# Editing a minibinder against a single-stranded DNA-binding protein

The target is a single-stranded DNA-binding protein from Oscillospiraceae.

Target sequence: MLNVSVLMGRMVSDPELKHTPKGVAVSTFSIAVDRDYKKEGQSRETDFLDVVCWRHNAEYACKYFRKGQLIAVKGSIQTRTYTDTNGDKRKAVEIVAGDVYAASFPKKDTEKANAEQ

Starting binder: SNEEVLSSLEKPHAKFTREFTEFMAENPADDDDDDDDEEAEMRAVMTRDFTAFSKDMQALIDKVRNQ

Predicted structure:
């Protein structure tokens, strides 16, 4: 069956590299994707989408991606069910990356300068 | 429809192309700055990822067309 998502958005925070108990690399991070449509005089709406990277994709993202950076992702939309701390079943919707791409130059120096002012 | 899918794939490619072109225009490979390893690495990463993204999107477009 066909399940392909192509996304382009900005990193919400620096990614973190983690490993499962079996030693498999994983990184989960969010990207901010602005919608194309906005009404005149209104702010553009933004979707915050959760991306899961495994193995080499996780290592690549953690090496090269930083907060504010424009990236692209090609992957699939997957759901995961889990039981929360209250015992309630919950559903998470995630984009599992097949490929990730650095799409812009990191903006860290600009953010540091603005924060000091 | 197939036309809507093809149009949706072209927008991210056009945006990536624009970002890549602007980055390269603003950060040319200088003949005097060969020792800046961080800039050279980032230029190489963006070139590789732009090339890979363009190839992957074209492959997806071709797959949709052949339906």
């Amino acid at each position: 069956m066909l399940n392909v998502s192509v996304l382009m958005g900005r990193m919400v925070s620096d990614p973190e590299l983690k490993h499962t108990p079996k030693g498999v690399a994983v990184s989960t991070f969010s990207i901010a994707v602005d919608r194309d449509y906005k009404k005149e005089g209104q702010s553009r709406e933004t979707d915050f989408l959760d991306v899961v990277c495994w193995r080499h994709n996780a290592e690549y993202a953690c090496k090269y991606f930083r907060k504010g950076q424009l990236i692209a992702v090609k992957g699939s939309i997957q759901t995961r069910t889990y039981t929360d701390t209250n015992g309630d079943k919950r559903k998470a919707v995630e984009i599992v990356a097949g490929d990730v791409y650095a799409a812009s130059f990191p903006k860290k120096d600009t953010e540091k300068a603005n924060a000091e002012q | 429809s197939n036309e809507e899918v093809l149009s949706s794939l072209e927008k991210p490619h056009a945006k990536f192309t624009r970002e890549f072109t602007e980055f390269m225009a603003e950060n040319p490979a200088d003949d005097d700055d060969d020792d800046d390893d961080e800039e050279a690495e980032m230029r190489a990463v963006m070139t590789r990822d732009f090339t890979a993204f363009s190839k992957d999107m074209q492959a997806l477009i071709d797959k949709v067309r052949n339906q």

All structures and effects described here come from a prediction model and may not reflect real binding.

## 1. What does M46L do in the binder's second helix?

Result: Predicted binding is essentially unchanged. Methionine rests against target A103 and S104, and leucine also reaches A102 and F105, but the wider contact brings no clear benefit. The starting design remains the parent, the best design so far and the basis for the next mutant.

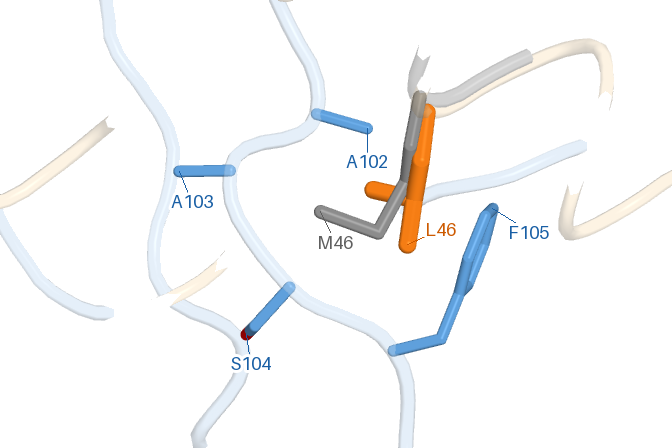
M46L beside target A102 to F105, with the old side chain in gray, the new one in orange and target residues in blue. Here and below, any dashes link polar atoms that lie close in one sampled model; the text counts only contacts that most of the models share.

## 2. What happens with F20V in the first helix?

Result: This mutant is predicted to bind better. The phenylalanine has no stable contact with the target, whereas valine meets target A103. Binder E19 gains contact with target M8 and binder F23 with target S104, while binder K15 trades target L70 for a salt bridge to target D36. The smaller side chain may let the helix settle more comfortably. F20V is carried forward.

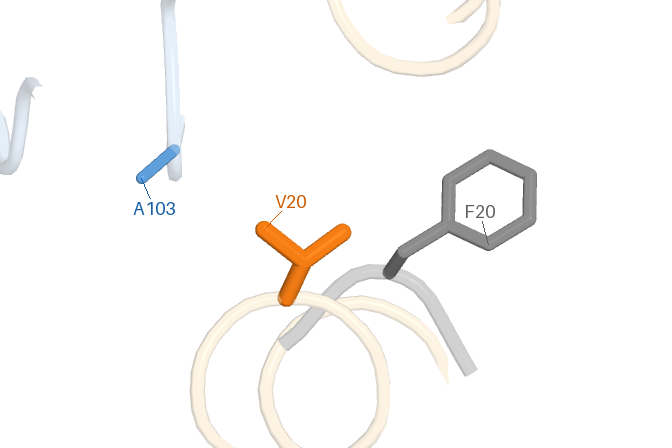
F20V with target A103.

## 3. How does M46L fare alongside V20?

Result: This time, predicted binding is improved. Both methionine and leucine now touch the target from A102 to F105, and the salt bridge from binder K15 to target D36 disappears, so the contacts do not explain the gain. Perhaps the less flexible leucine fits better once V20 is present. An edit's value can depend on its background, and M46L now joins the parent.

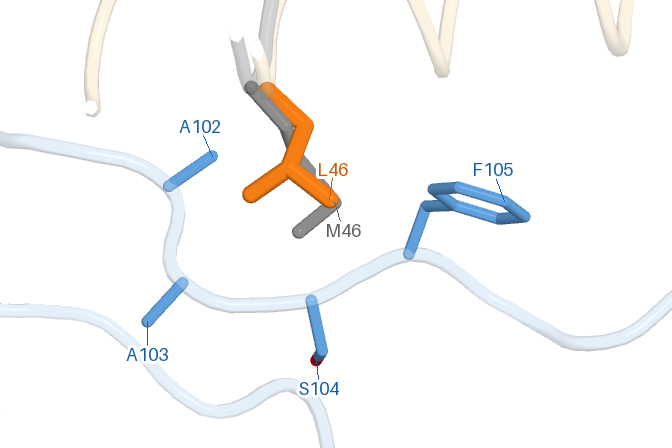
M46L with target A102, A103, S104 and F105.

## 4. What is the effect of P12I in the first helix?

Result: The edit is predicted to be advantageous. Proline makes no lasting contact, while isoleucine lies against target V6 and L7, extending the hydrophobic interface. Replacing proline also restores a backbone hydrogen-bond donor, which may steady the helix. The parent takes on P12I.

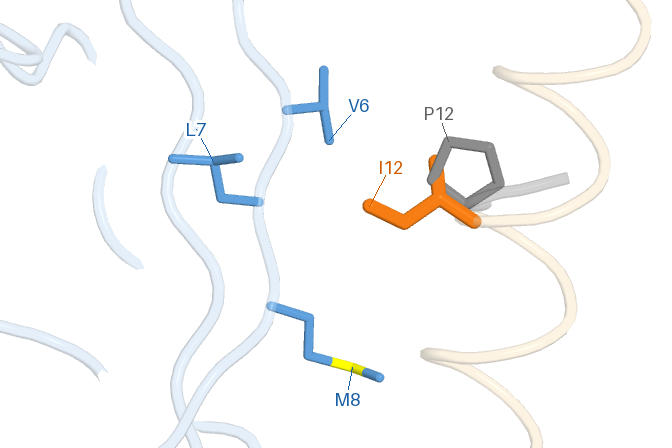
P12I near target V6, L7 and M8.

## 5. What about M42H+F53W+L60A in the second helix?

Result: Predicted binding is greatly reduced. In the parent, M42 touches target F105 and P106, F53 sits on target V6, A72 and Y101, and L60 meets target V4. The mutant cannot be placed reliably on the target, so its contacts are unknown. Making one hydrophobic residue more polar, another bulkier and a third smaller could spoil the fit, but no single edit can be blamed. The parent stays.

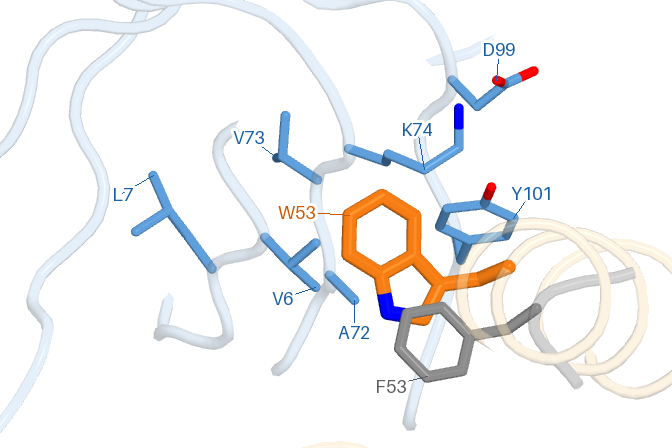
F53W, with the mutant laid onto the parent's pose, among target residues including V6, A72 and Y101.

## 6. What does E19A change in the first helix?

Result: The edit is predicted to be tolerated, with no clear gain. Glutamate lies against target M8 and L70, and alanine retains only M8. Both partners are hydrophobic, so the charge probably contributes little here. The parent keeps E19.

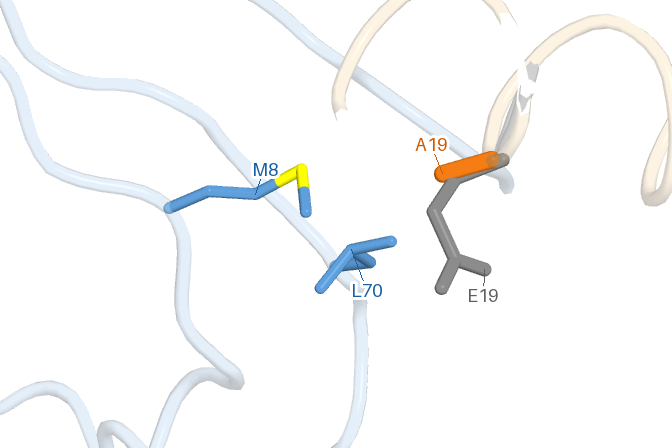
E19A with target M8 and L70.

## 7. How does H13L+D33P+A52K perform?

Result: Together, these edits improve predicted binding. Position 13 in the first helix and position 33 in the binder's loop have no steady target contact before or after. In the second helix, K52 preserves alanine's contact with target Y101 and adds a salt bridge to target D99.

Lysine suits this spot, with a hydrocarbon stem for the ring and a positive tip for the acid, which also lies near the binder's negative D56. That is a plausible source of the gain, though A52K is not tested alone. All three edits are carried forward.

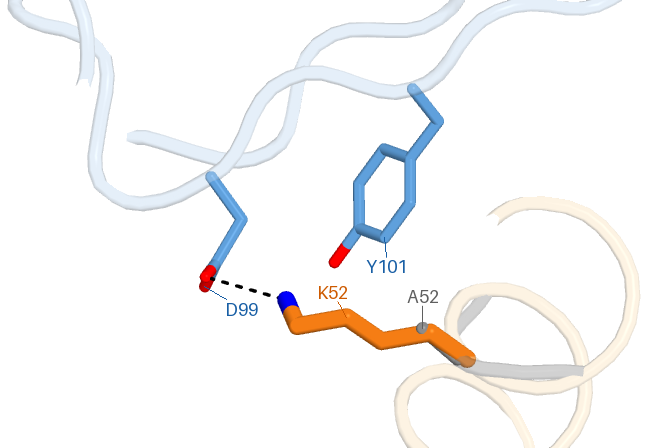
A52K with target D99 and Y101.

## 8. What comes of V20L+M42P+F53Y across the two helices?

Result: The mutant is predicted to bind much worse. No dependable complex emerges to compare with the parent, where V20 meets target A103, M42 meets target F105 and P106, and F53 meets target V6, A72 and Y101. Proline could disrupt the second helix, leucine could crowd A103, and tyrosine brings a hydroxyl to a largely nonpolar patch. These possibilities cannot be separated, and none of the edits is kept.

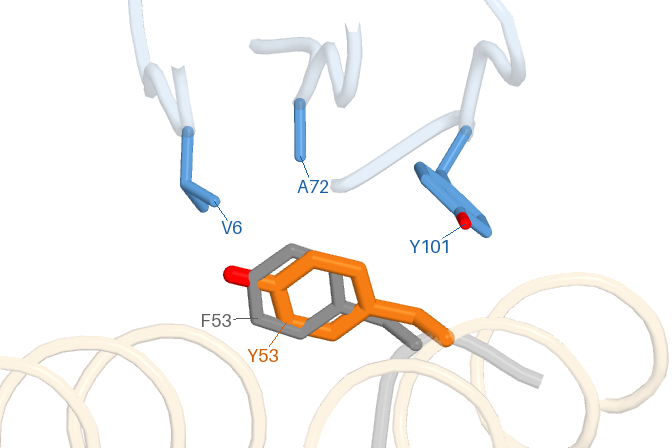
F53Y with target V6, A72 and Y101.

## 9. What does D49Q do in the second helix?

Result: This single edit is predicted to be severely damaging. Aspartate hydrogen-bonds to target Y60 and the backbone of target A102, and nestles against the target's Y60 and Y101 rings. Glutamine still touches Y60 but otherwise gives up these interactions, bonding instead to the backbone of target V100.

Binder R48 also loses its hydrogen bond to target Y60, and binder E41 lets go of target Y64. New contacts from binder F16 to target L70, I71 and A102 do not compensate. A short, charged acceptor seems to hold this network in a way the longer amide cannot. D49 stays.

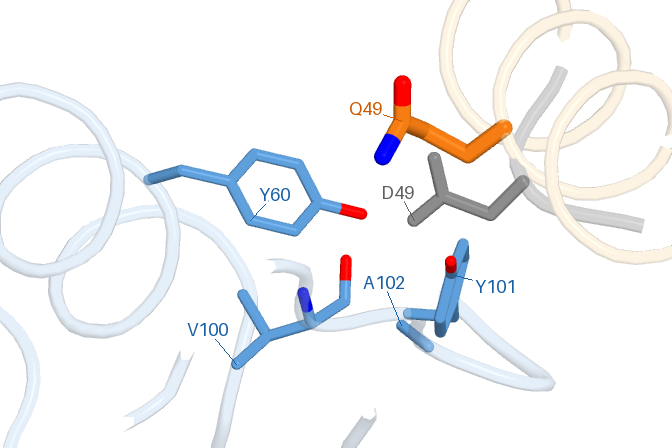
D49Q with target Y60, V100, Y101 and A102.

## 10. How does F16Q+D49A+F53Y compare with the parent?

Result: Predicted binding is sharply reduced. The mutant's position on the target is too uncertain to read contacts from. In the parent, F16 in the first helix covers target M8, A72 and A103, and glutamine is a polar substitute for that ring. Alanine cannot form the side-chain hydrogen bonds of D49, and tyrosine again adds polarity at position 53. Any of these could contribute, and the parent is retained.

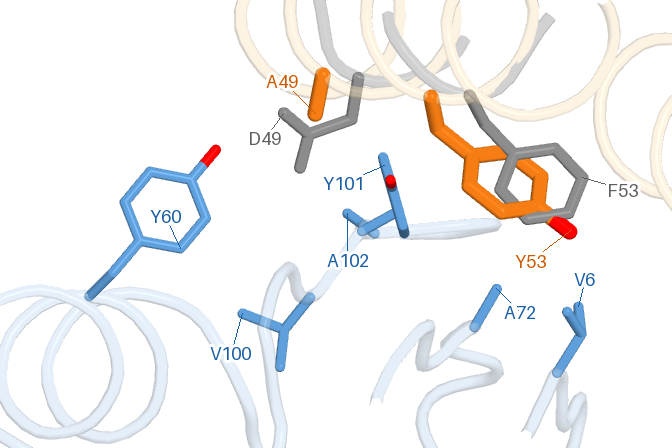
D49A+F53Y, with the mutant laid onto the parent's pose, beside target V6, Y60, A72 and V100 to A102.

## 11. What happens with F16K?

Result: The mutant is predicted to bind far worse. Phenylalanine's contacts with target M8, A72 and A103 vanish, and lysine finds no stable partner. Along the same helix, I12, K15 and E19 lose target V6, M8 and L70, respectively, although binder D49 gains contact with target A102. A charge appears ill suited to this nonpolar patch, and the ring may anchor the surrounding helix. The edit is dropped.

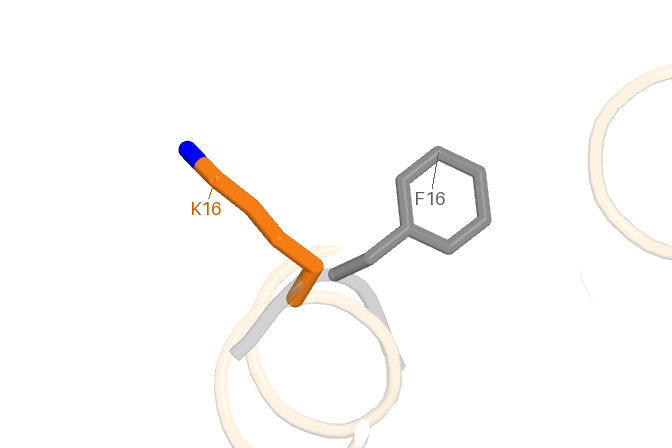
F16K, with the parent laid onto the mutant's pose and no target residue close enough to draw.

## 12. And what happens with F16M?

Result: Predicted binding is reduced, though less than with lysine. Methionine holds on to target M8 and A103 but misses A72. Binder I12 picks up target L7 and M8, and binder V45 picks up target F105, while binder V20, F23 and R43 lose target A103, S104 and F105, respectively. Hydrophobic character alone seems insufficient, and the broad, rigid ring probably fills the site better. F16 remains in the parent.

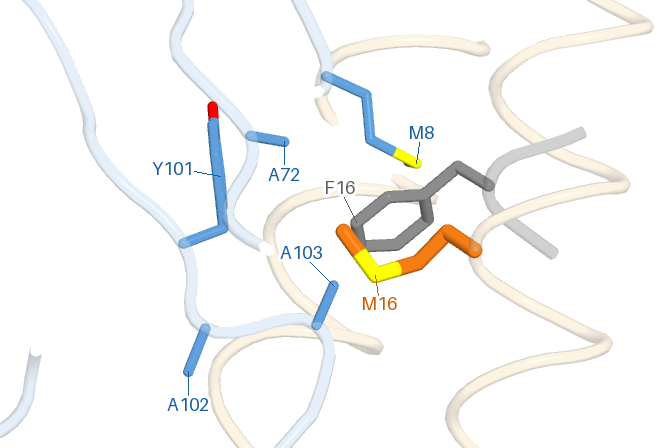
F16M with target M8, A72 and Y101 to A103.

## 13. What is the effect of D36Q+M42K+F53L?

Result: The combination is predicted to be highly damaging. In the binder's loop, D36Q removes a salt bridge to target K108. K42 keeps target F105 and forms a salt bridge with target E111, but loses methionine's contact with target P106. L53 touches only target Y101, leaving V6 and A72.

Elsewhere, binder F16 and V45 gain target A102 and F105, while binder F23 and R43 lose target S104 and F105. Thinner hydrophobic packing and the lost loop interaction may both matter, but their shares are unknown. The parent stands.

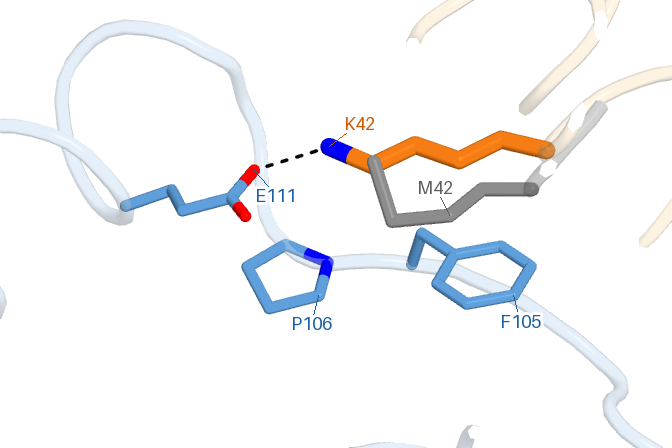
M42K with target F105, P106 and E111.

## 14. What does K15A do in the first helix?

Result: Predicted binding is about the same. Lysine leans on target M8, which alanine only grazes. The earlier salt bridge to target D36 is already absent from the parent, so there may be little to lose. The parent keeps K15.

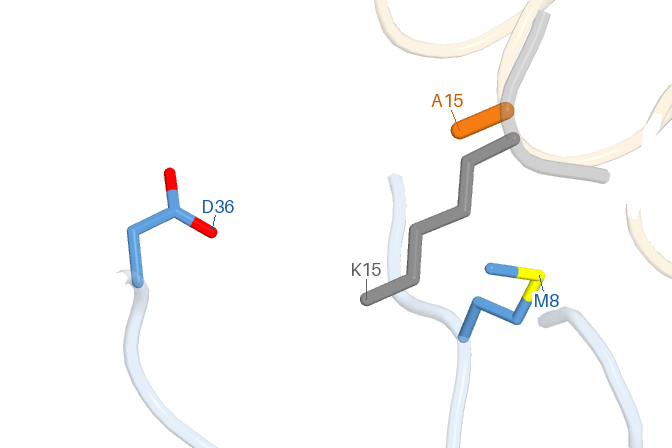
K15A with target M8 and D36.

## 15. How does F16R+F23E+E41K fare across the two helices?

Result: A large reduction in binding is predicted. R16 keeps only target M8, losing A72 and A103. E23 still touches target S104 and F105, but puts a charge where a ring used to be. K41 loses the hydrogen bond and packing that glutamate has with target Y64.

Binder I12, K15 and E19 shed the same contacts as with F16K, despite new ones from binder N27, D49 and F53 to target F105, A102 and M8, respectively. The resemblance suggests that a charge at position 16 is part of the problem, though the other edits may add to it. None is kept.

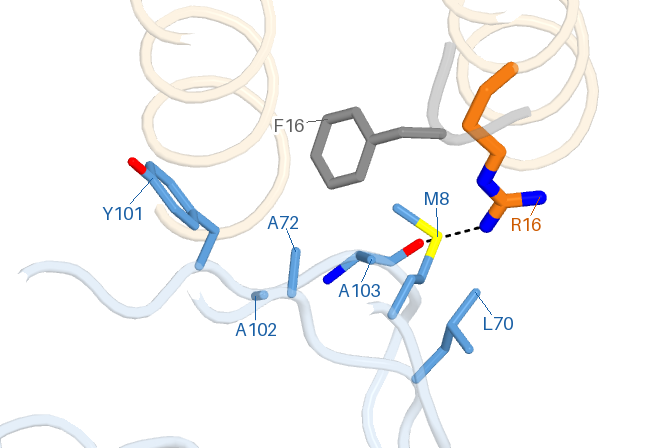
F16R with target M8, L70, A72 and Y101 to A103.

## 16. What does K55R change in the second helix?

Result: The swap is predicted to be tolerated, leaving binding about level. Neither side chain engages the target consistently, and the positive charge is preserved. The parent keeps K55.

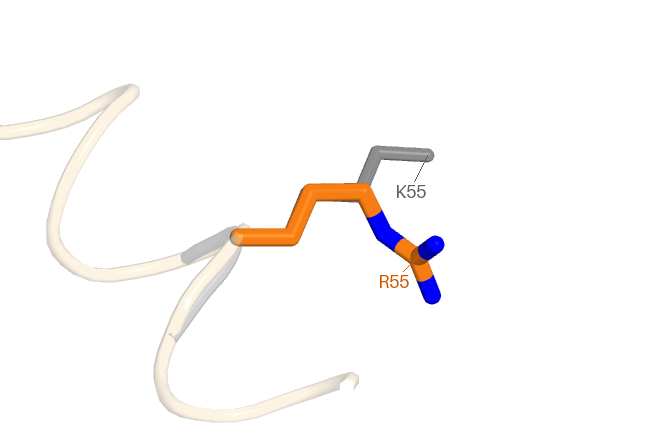
K55R, with no target residue close enough to draw.

## The final design

The best design comes from mutant 7 and carries P12I+H13L+F20V+D33P+M46L+A52K. It is predicted to bind far better than the starting design, and its interface is modelled with confidence.

Final binder: SNEEVLSSLEKILAKFTREVTEFMAENPADDDPDDDDEEAEMRAVLTRDFTKFSKDMQALIDKVRNQ

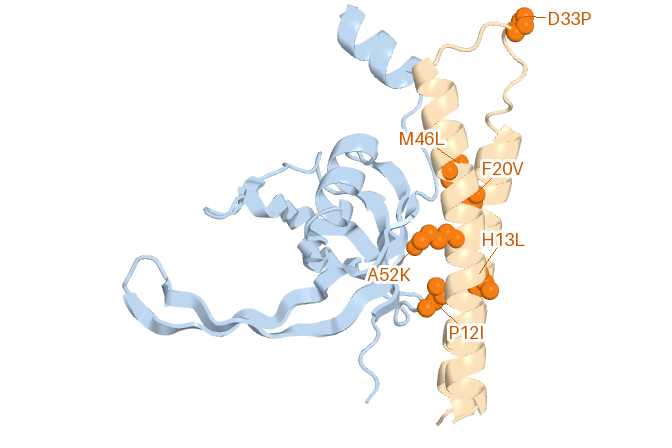
The final complex, with the target in pale blue, the binder in pale orange and side chains that differ from the start as orange spheres.

## What this target wants from a binder

The predictions favor hydrophobic side chains of well-matched size against the target's strands and the loop from A103 to P106. On the binder, that means phenylalanine at 16 over target M8, A72 and A103, isoleucine at 12 against target V6, and a compact valine at 20, with leucine at 46 helping once V20 is present. Binder F53, on target V6, A72 and Y101, and binder M42, on target F105 and P106, also look worth keeping, although they are only ever replaced alongside other edits.

Among polar residues, the predictions favor aspartate at 49, bonded to target Y60 and the A102 backbone and flanked by binder R48 and E41 on target Y60 and Y64. Lysine at 52, paired with target D99, is a likely asset. Positions 15, 19 and 55 accept the substitutions tried. The changes predicted to be most clearly worth avoiding are a charge at 16, even a hydrophobic methionine in place of that ring, and a longer, neutral glutamine at 49.